# Shaping a minibinder against 7,8-dihydroneopterin aldolase

The target, a bacterial 7,8-dihydroneopterin aldolase: MPGLLSVELNGLHFYAHHGLYAEEKKTGNEFEINLSVSYEPVSGTITDISDTVNYAKLYALLKTEMAKPRHLLETFAMEVVEMIHVSYPQAKKIDISITKLHVPIAKFIGTATVSYSREF

The starting binder, 88 residues long: GVFEQFEKFLKENELPKEEVEFFKVEYVEEKDPDNDDLFDYHMKAYKIGKEMLKEKLKKKGYKYKLVAPLLDEDEDGTITVGFVFVKI

Folding the sequences together gives this model.
């Protein structure tokens, strides 16, 4: 039975301009992203980067997509998962979360997170 | 400006002005015309402004919760960052 390798990018922080309302999109916010991509290794111990899911390429994709404002965090999460699967068809599972760190409610103490998980 | 954004932000989110405090930082960076990654400039300004707010509030000896950052960039590349916060 083959094992699963997982590549994770944890605790990534971005200043980005997602939001439903015009002023929210203009002012921006701090977001935290966590990403996990799981895949089955081709065979044996992996020794070649071309056989991996490249975390530097995952980071570059996340950075590019965070710079493109979405109305909904759900849209961002679902589109990014699809893009990763197109780039890495060997991915068996992709998990992403995106957290808005500053919720504009004076008495609210906490954050708001959208998570999305897909199996292939 | 950032103060105009602050007033619009309060109205959009139905936040009474008397329930929040505002701290403004001006950050000036000459943009490299060969680097159009606004993402790096915005995060840098936000981080610098957040640290300045942290130091100011540390001297006053109270804790705070950020309600919102407010970032504005004008046509000459001047970035202004403000912070809406409450004391806790």
């Amino acid at each position: 039975m083959p094992g699963l390798l997982s590549v994770e990018l944890n605790g990534l922080h971005f200043y980005a301009h997602h939001g439903l309302y015009a002023e929210e999109k203009k002012t921006g916010n701090e977001f935290e992203i966590n990403l996990s991509v799981s895949y089955e290794p081709v065979s044996g111990t992996i020794t070649d980067i071309s056989d991996t899911v490249n975390y530097a390429k995952l980071y570059a994709l996340l950075k590019t997509e965070m710079a493109k404002p979405r109305h909904l965090l759900e849209t961002f999460a679902m589109e990014v998962v699809e893009m990763i699967h197109v780039s890495y068809p060997q991915a068996k599972k992709i998990d992403i979360s995106i957290t808005k760190l500053h919720v504009p409610i004076a008495k609210f103490i906490g954050t708001a997170t959208v998570s999305y998980s897909r199996e292939f | 400006g950032v103060f105009e954004q602050f007033e619009k932000f309060l109205k959009e989110n139905e936040l009474p002005k008397e329930e929040v405090e505002f701290f403004k930082v001006e950050y000036v960076e000459e943009k490299d015309p060969d680097n159009d990654d606004l993402f790096d400039y915005h995060m840098k300004a936000y981080k610098i402004g957040k640290e300045m707010l942290k130091e100011k509030l540390k001297k006053k000896g109270y804790k705070y919760k950020l309600v919102a950052p407010l970032l504005d960039e004008d046509e000459d590349g001047t970035i202004t960052v403000g912070f809406v916060f409450v004391k806790i």

The site on the target combines a strand surface around Tyr15 and Glu30, a helix bearing Glu23 and Thr27, a loop from His102 to Ile109, and Lys63 on another helix. The binder meets it mainly with its first two helices and second strand. All structures and binding outcomes here are predictions from modelled interfaces, not measurements.

Each step alters the parent, the best design so far, and is compared with it. Residues belong to the binder unless assigned to the target.

## L66I + L70I

With L66I + L70I, the modelled interface improves, and the variant becomes the parent. Both positions lie in the second strand and keep their partners, target His102 and Thr27 respectively, while Gln5 loses its contact with the latter. Isoleucine's β-branched side chain generally suits strands, which may explain the gain, but this step cannot apportion the credit.

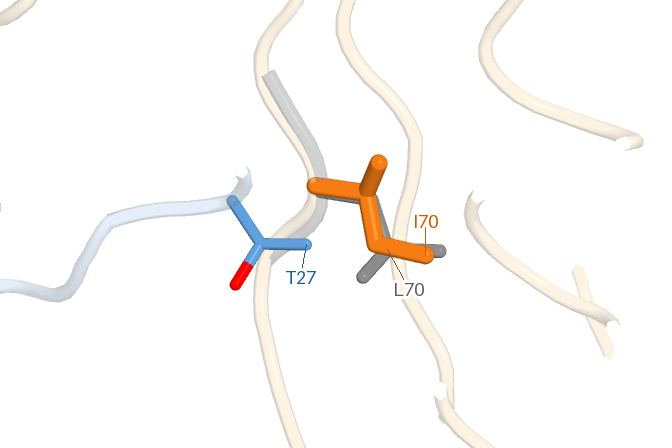
L70I beside target Thr27, with the old side chain gray, the new one orange and the target blue. Throughout, dashed lines are the polar contacts of just the one model drawn; the text goes by what most predictions agree on, which may be fewer bonds.

## V67Y

V67Y makes predicted binding far weaker and is discarded. In the parent, this second-strand valine rests against target Pro104. The variant cannot be placed reliably, so its contacts are unknown, but a tyrosine ring may simply be too large for the space.

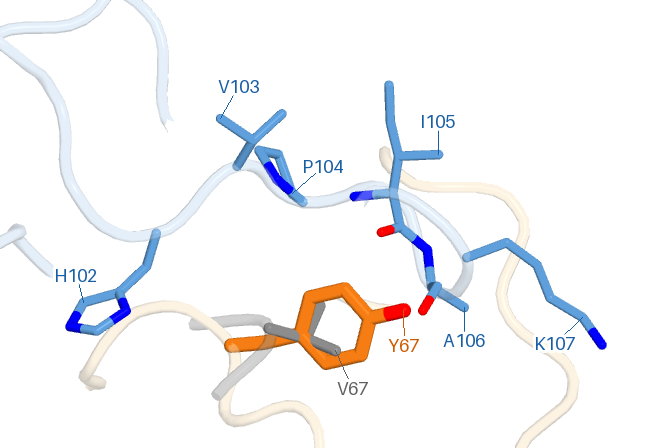
V67Y superimposed on the parent's pose, with target residues His102 to Lys107.

## Y46E + I70V

The modelled interface deteriorates sharply with Y46E + I70V, and the parent stands. Tyr46, in the second helix, lies against target Tyr15 and hydrogen-bonds to target Glu30 and His102; Ile70 meets target Thr27. No dependable arrangement emerges for the variant. Repulsion between the new glutamate and target Glu30 is plausible, though the smaller valine could contribute.

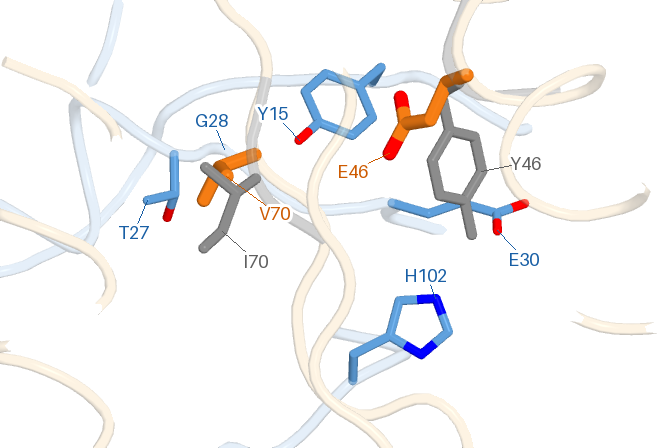
Y46E + I70V overlaid on the parent's pose, near target Tyr15, Thr27, Glu30 and His102.

## F9N

F9N leaves predicted binding about the same and is not adopted. The first-helix phenylalanine touches target Thr27 and Pro104, whereas asparagine meets target Glu23. Lys8 and Glu12 also lose contacts, so this part of the interface appears to tolerate some rearrangement.

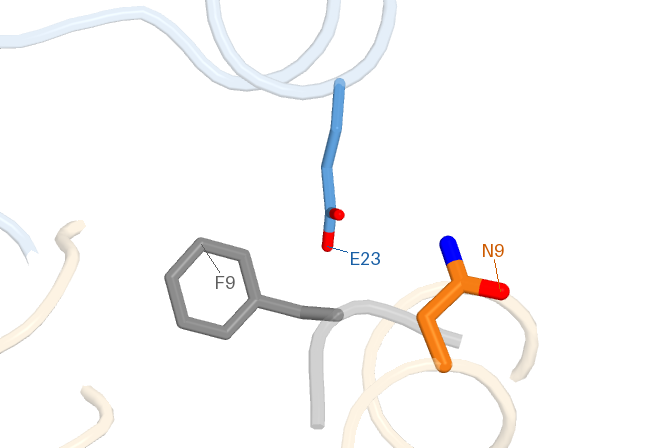
F9N beside target Glu23, with the parent superimposed on the new pose.

## F39V

Predicted binding is stronger with F39V, which is carried forward. In the parent, the second-helix phenylalanine only grazes target Lys63. Valine settles against target Lys63 and Ala67, and His42 gains contact with target Tyr15. A compact nonpolar group seems to let the helix seat more snugly.

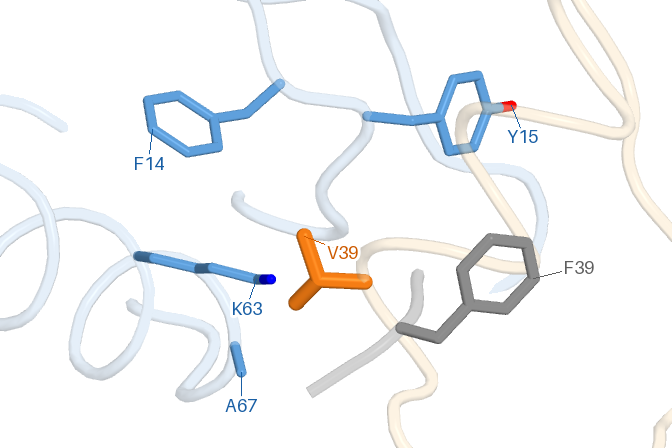
F39V among target Phe14, Tyr15, Lys63 and Ala67, with the parent overlaid on the new pose.

## K8L + K65D

K8L + K65D weakens predicted binding, so neither replacement is kept. First-helix position 8 touches target Glu23 either way. Lys65, in the second strand, hydrogen-bonds to the backbone of target Val103, Ile105 and Phe108, while aspartate merely rests against target Ile109. A carboxylate cannot donate hydrogen bonds to backbone carbonyls, making K65D the likelier cause, although it is not tested alone.

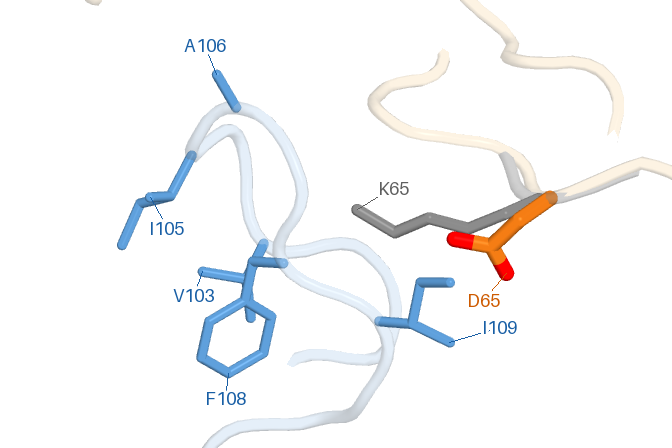
K65D with target Val103, Ile105, Ala106, Phe108 and Ile109.

## K56Y

The modelled interface is essentially unchanged by K56Y, and the parent is retained. Neither side chain at this second-helix position maintains contact with the target, which probably explains the indifference.

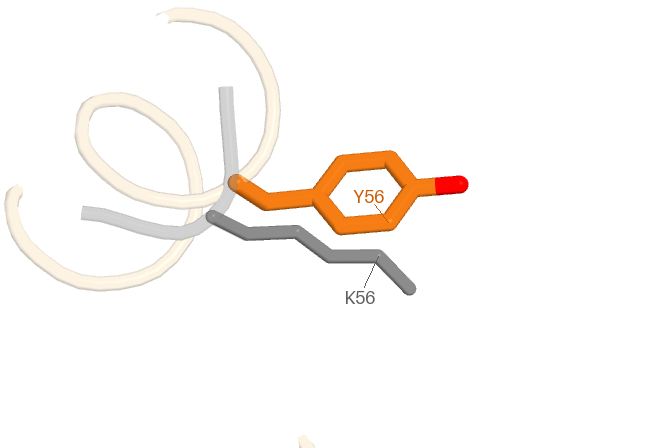
K56Y, with no target residue near enough to show.

## Q5N + N13L

Q5N + N13L improves the modelled interface, and both replacements pass into the parent. Loop residue 5 gives up its contact with target Lys26. In the first helix, Asn13 sits against target Pro104, whereas leucine only brushes target Glu24 and Pro104.

The neighbours also shift: Val2 gains target Lys26 and Thr27, Phe9 trades target Pro104 for Thr27, and Lys8 and Glu12 lose contacts. The benefit may come from this resettling, since the replaced residues' own contacts do not explain it.

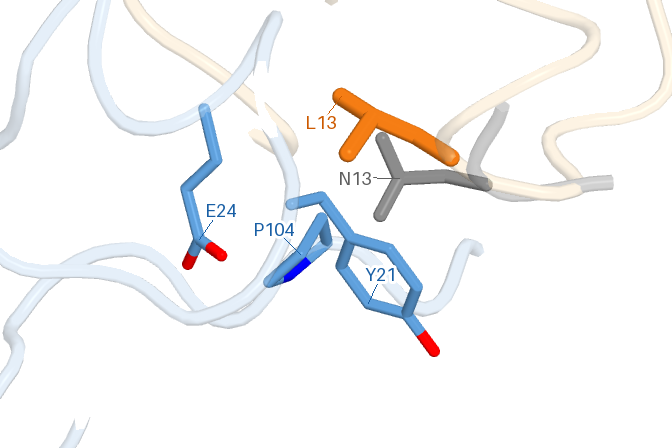
N13L near target Tyr21, Glu24 and Pro104.

## L13V + V39N

Predicted binding is weaker with L13V + V39N, and the pair is dropped. Val13 meets target Pro104 more fully than leucine does. Asn39 hydrogen-bonds to the backbone of target Tyr15 but abandons target Lys63 and Ala67, and the salt bridge from Asp40 to that lysine disappears. Val2 and Phe9 also leave target Thr27. The new contacts apparently fail to repay these losses, and either replacement could be responsible.

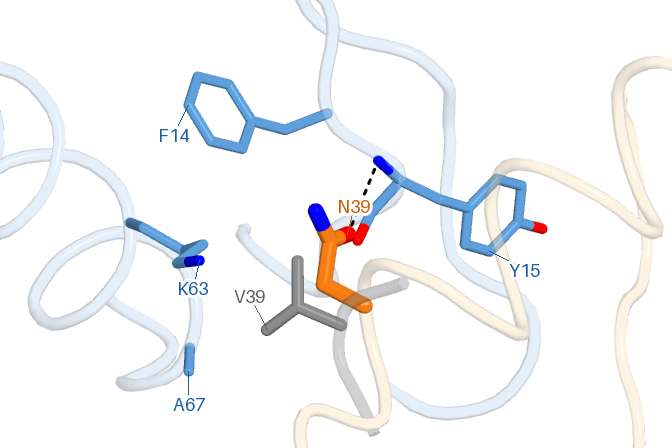
V39N with target Phe14, Tyr15, Lys63 and Ala67.

## Y46L + K65R

Under Y46L + K65R the modelled interface deteriorates greatly, leaving the parent in place. Leu46 still touches target Tyr15 and Glu30 but cannot make tyrosine's hydrogen bonds. Arg65 keeps lysine's backbone partners and adds target Ala106. Elsewhere, links to target Lys63 and His17 are lost. Suspicion falls on the missing tyrosine, though this pair alone cannot establish that.

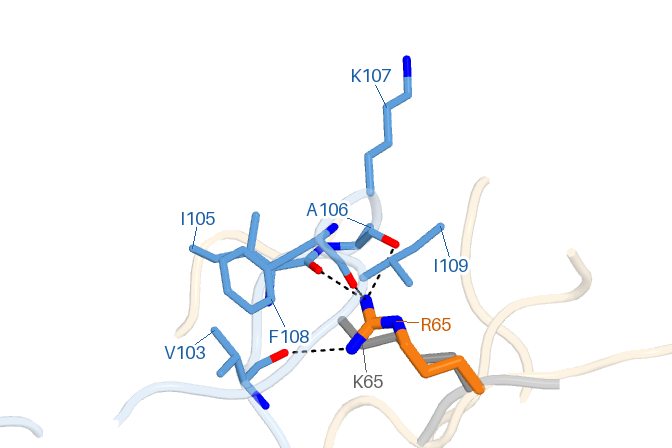
K65R beside the target loop, including Val103, Ile105, Ala106 and Phe108.

## M43F

M43F makes no appreciable difference to predicted binding, and methionine stays. Both side chains reach from the second helix to target His13, Phe14, Tyr15 and Glu30. This surface seems to accept a flexible or an aromatic hydrophobic group equally well.

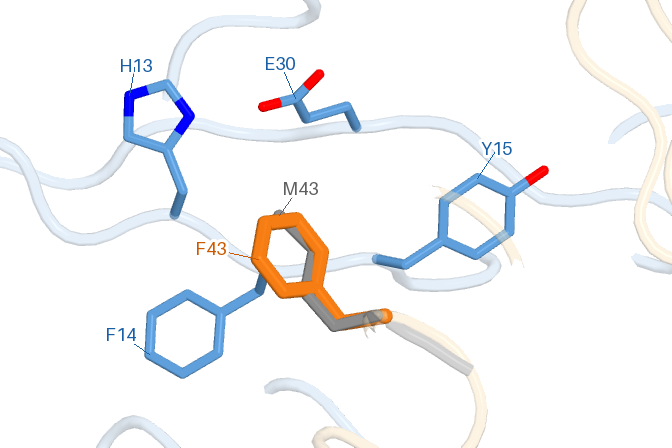
M43F against target His13, Phe14, Tyr15 and Glu30.

## Y46N

Y46N gives weaker predicted binding and is set aside. Asparagine preserves contact with target Tyr15 and a hydrogen bond to target Glu30, but loses the bond to target His102. Tyrosine's advantage probably lies in combining a broad ring with a hydroxyl that reaches both polar partners.

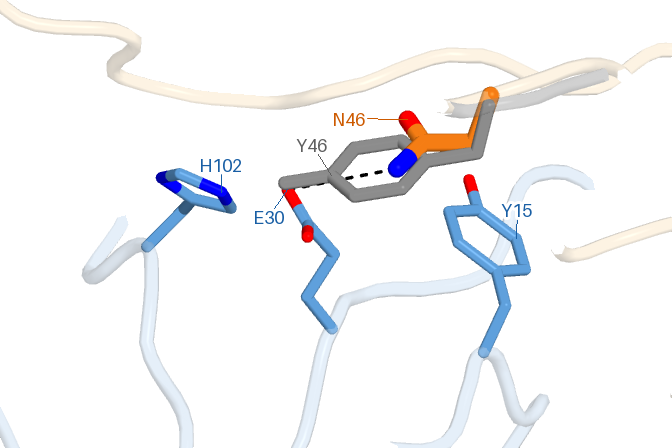
Y46N with target Tyr15, Glu30 and His102.

## I66L

The modelled interface deteriorates with the reversion I66L, so isoleucine remains. Both isomers lie against target His102, and the contacts do not explain the difference. The result does isolate a preference for isoleucine here, perhaps reflecting its shape or strand propensity.

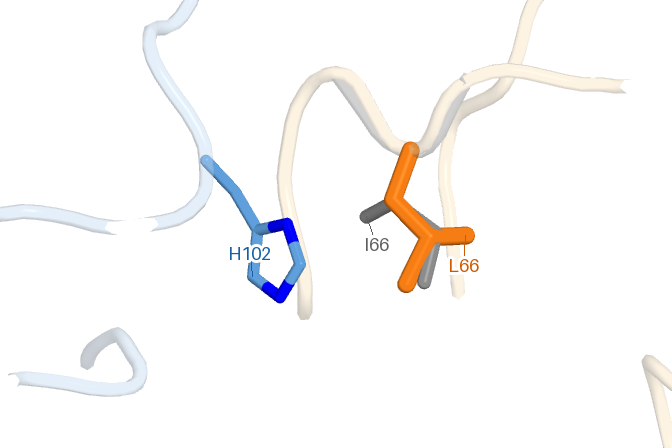
I66L beside target His102.

## E12K + L13N

With E12K + L13N, predicted binding is weaker, and the parent is unchanged. First-helix Glu12 presses against target Glu23 despite their like charges. Lysine might be expected to pair with that glutamate, yet hardly contacts it. Asn13, like the leucine it replaces, makes only glancing contacts, and Val2 loses target Lys26. The effects of the two replacements cannot be separated.

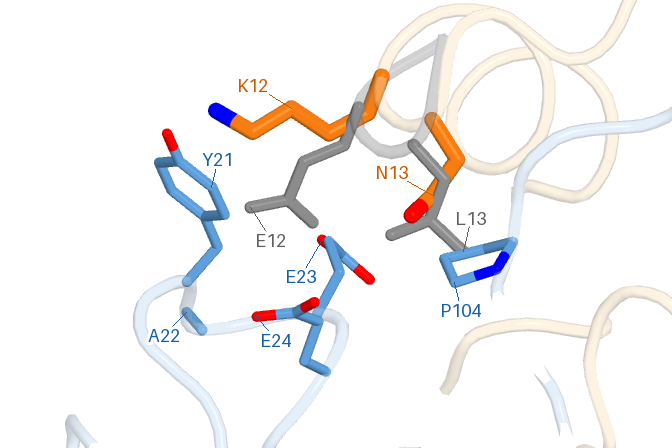
E12K + L13N near target Tyr21, Glu23, Glu24 and Pro104.

## P69I + L71W

P69I + L71W leaves predicted binding much weaker and is rejected. In the parent's second strand, Pro69 nestles among target Tyr15, Asn29 and His102, while Leu71 touches target Tyr15 and forms a main-chain hydrogen bond with target Thr27. The variant has no trustworthy placement. Extra bulk at either position may prevent this close approach.

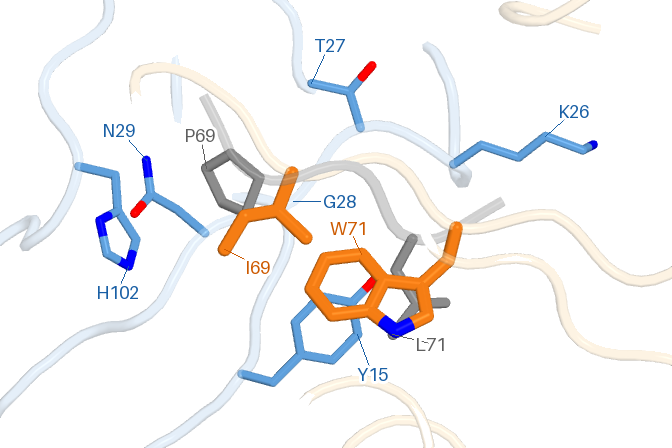
P69I + L71W superimposed on the parent's pose, near target Tyr15, Thr27, Asn29 and His102.

## K65R

On its own, K65R holds predicted binding roughly level, and lysine is kept. Arginine hydrogen-bonds to the backbone of target Ile105, Ala106 and Phe108, giving up the bond to target Val103 and the packing against target Phe108. Either long, cationic donor appears to serve, which points to Y46L as the main liability in Y46L + K65R.

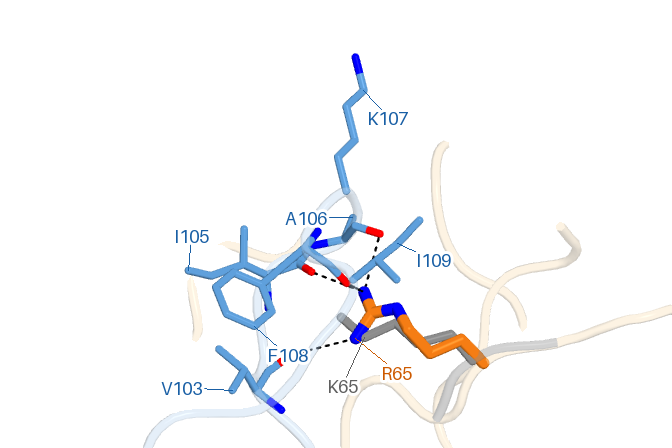
K65R with target Val103 and Ile105 to Ile109.

## E12N

The modelled interface improves with E12N, which is adopted. Asparagine keeps glutamate's contact with target Glu23 and adds a hydrogen bond to it, while Leu13 comes to rest on the same residue. Exchanging charge repulsion for a neutral hydrogen bond is the likely benefit.

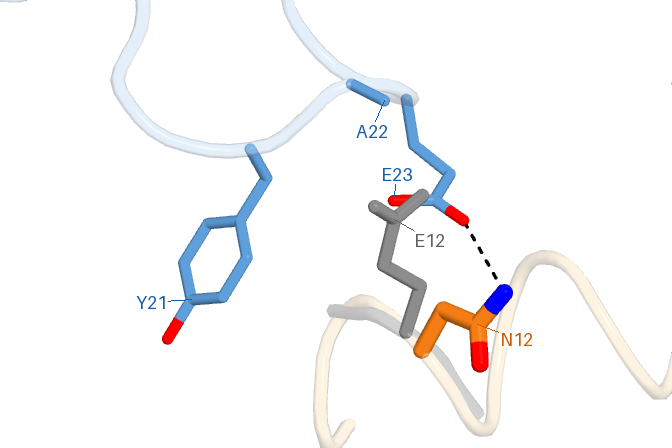
E12N beside target Tyr21, Ala22 and Glu23.

## The resulting design

The best design carries Q5N + E12N + N13L + F39V + L66I + L70I. Its interface is modelled with confidence, and its predicted binding is far stronger than that of the starting binder.

Its sequence: GVFENFEKFLKNLELPKEEVEFFKVEYVEEKDPDNDDLVDYHMKAYKIGKEMLKEKLKKKGYKYKIVAPILDEDEDGTITVGFVFVKI

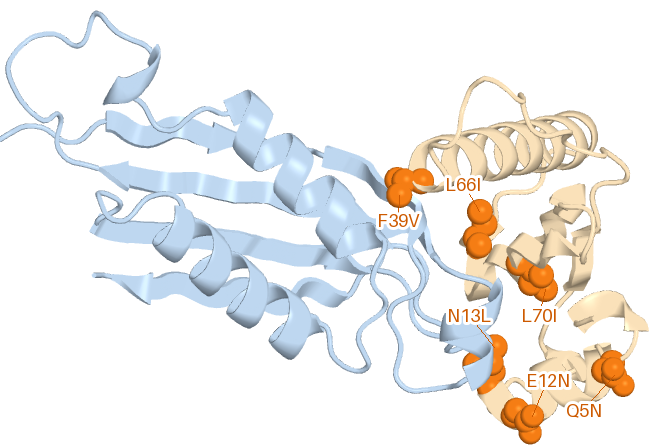
The final complex, with the target pale blue, the binder pale orange and the replaced side chains as orange spheres.

## What this target wants from a binder

The predictions favor a core built from the second helix and second strand. Position 46 does best as tyrosine, spanning target Tyr15, Glu30 and His102; every variant without it fares worse. Position 65 suits lysine or arginine, donating hydrogen bonds to the target loop's backbone. The favored strand carries Ile66, Val67, Pro69, Ile70 and Leu71, all nonpolar and free of aromatic bulk.

Around this core, the models prefer a compact valine at 39 and accept methionine or phenylalanine at 43. In the first helix, they favor neutral Asn12 opposite target Glu23, with Leu13 alongside, although that leucine is never tested alone. Salt bridges from Asp37 and Asp40 to target Lys63, and from Lys50 to target Glu30, complete the interface, but no step replaces these residues.

The predictions argue against tyrosine at 67, leucine at 66 and an acid facing target Glu23. On the less certain evidence of paired replacements, they also discourage acids at 46 or 65, asparagine at 39, and added bulk at 69 and 71.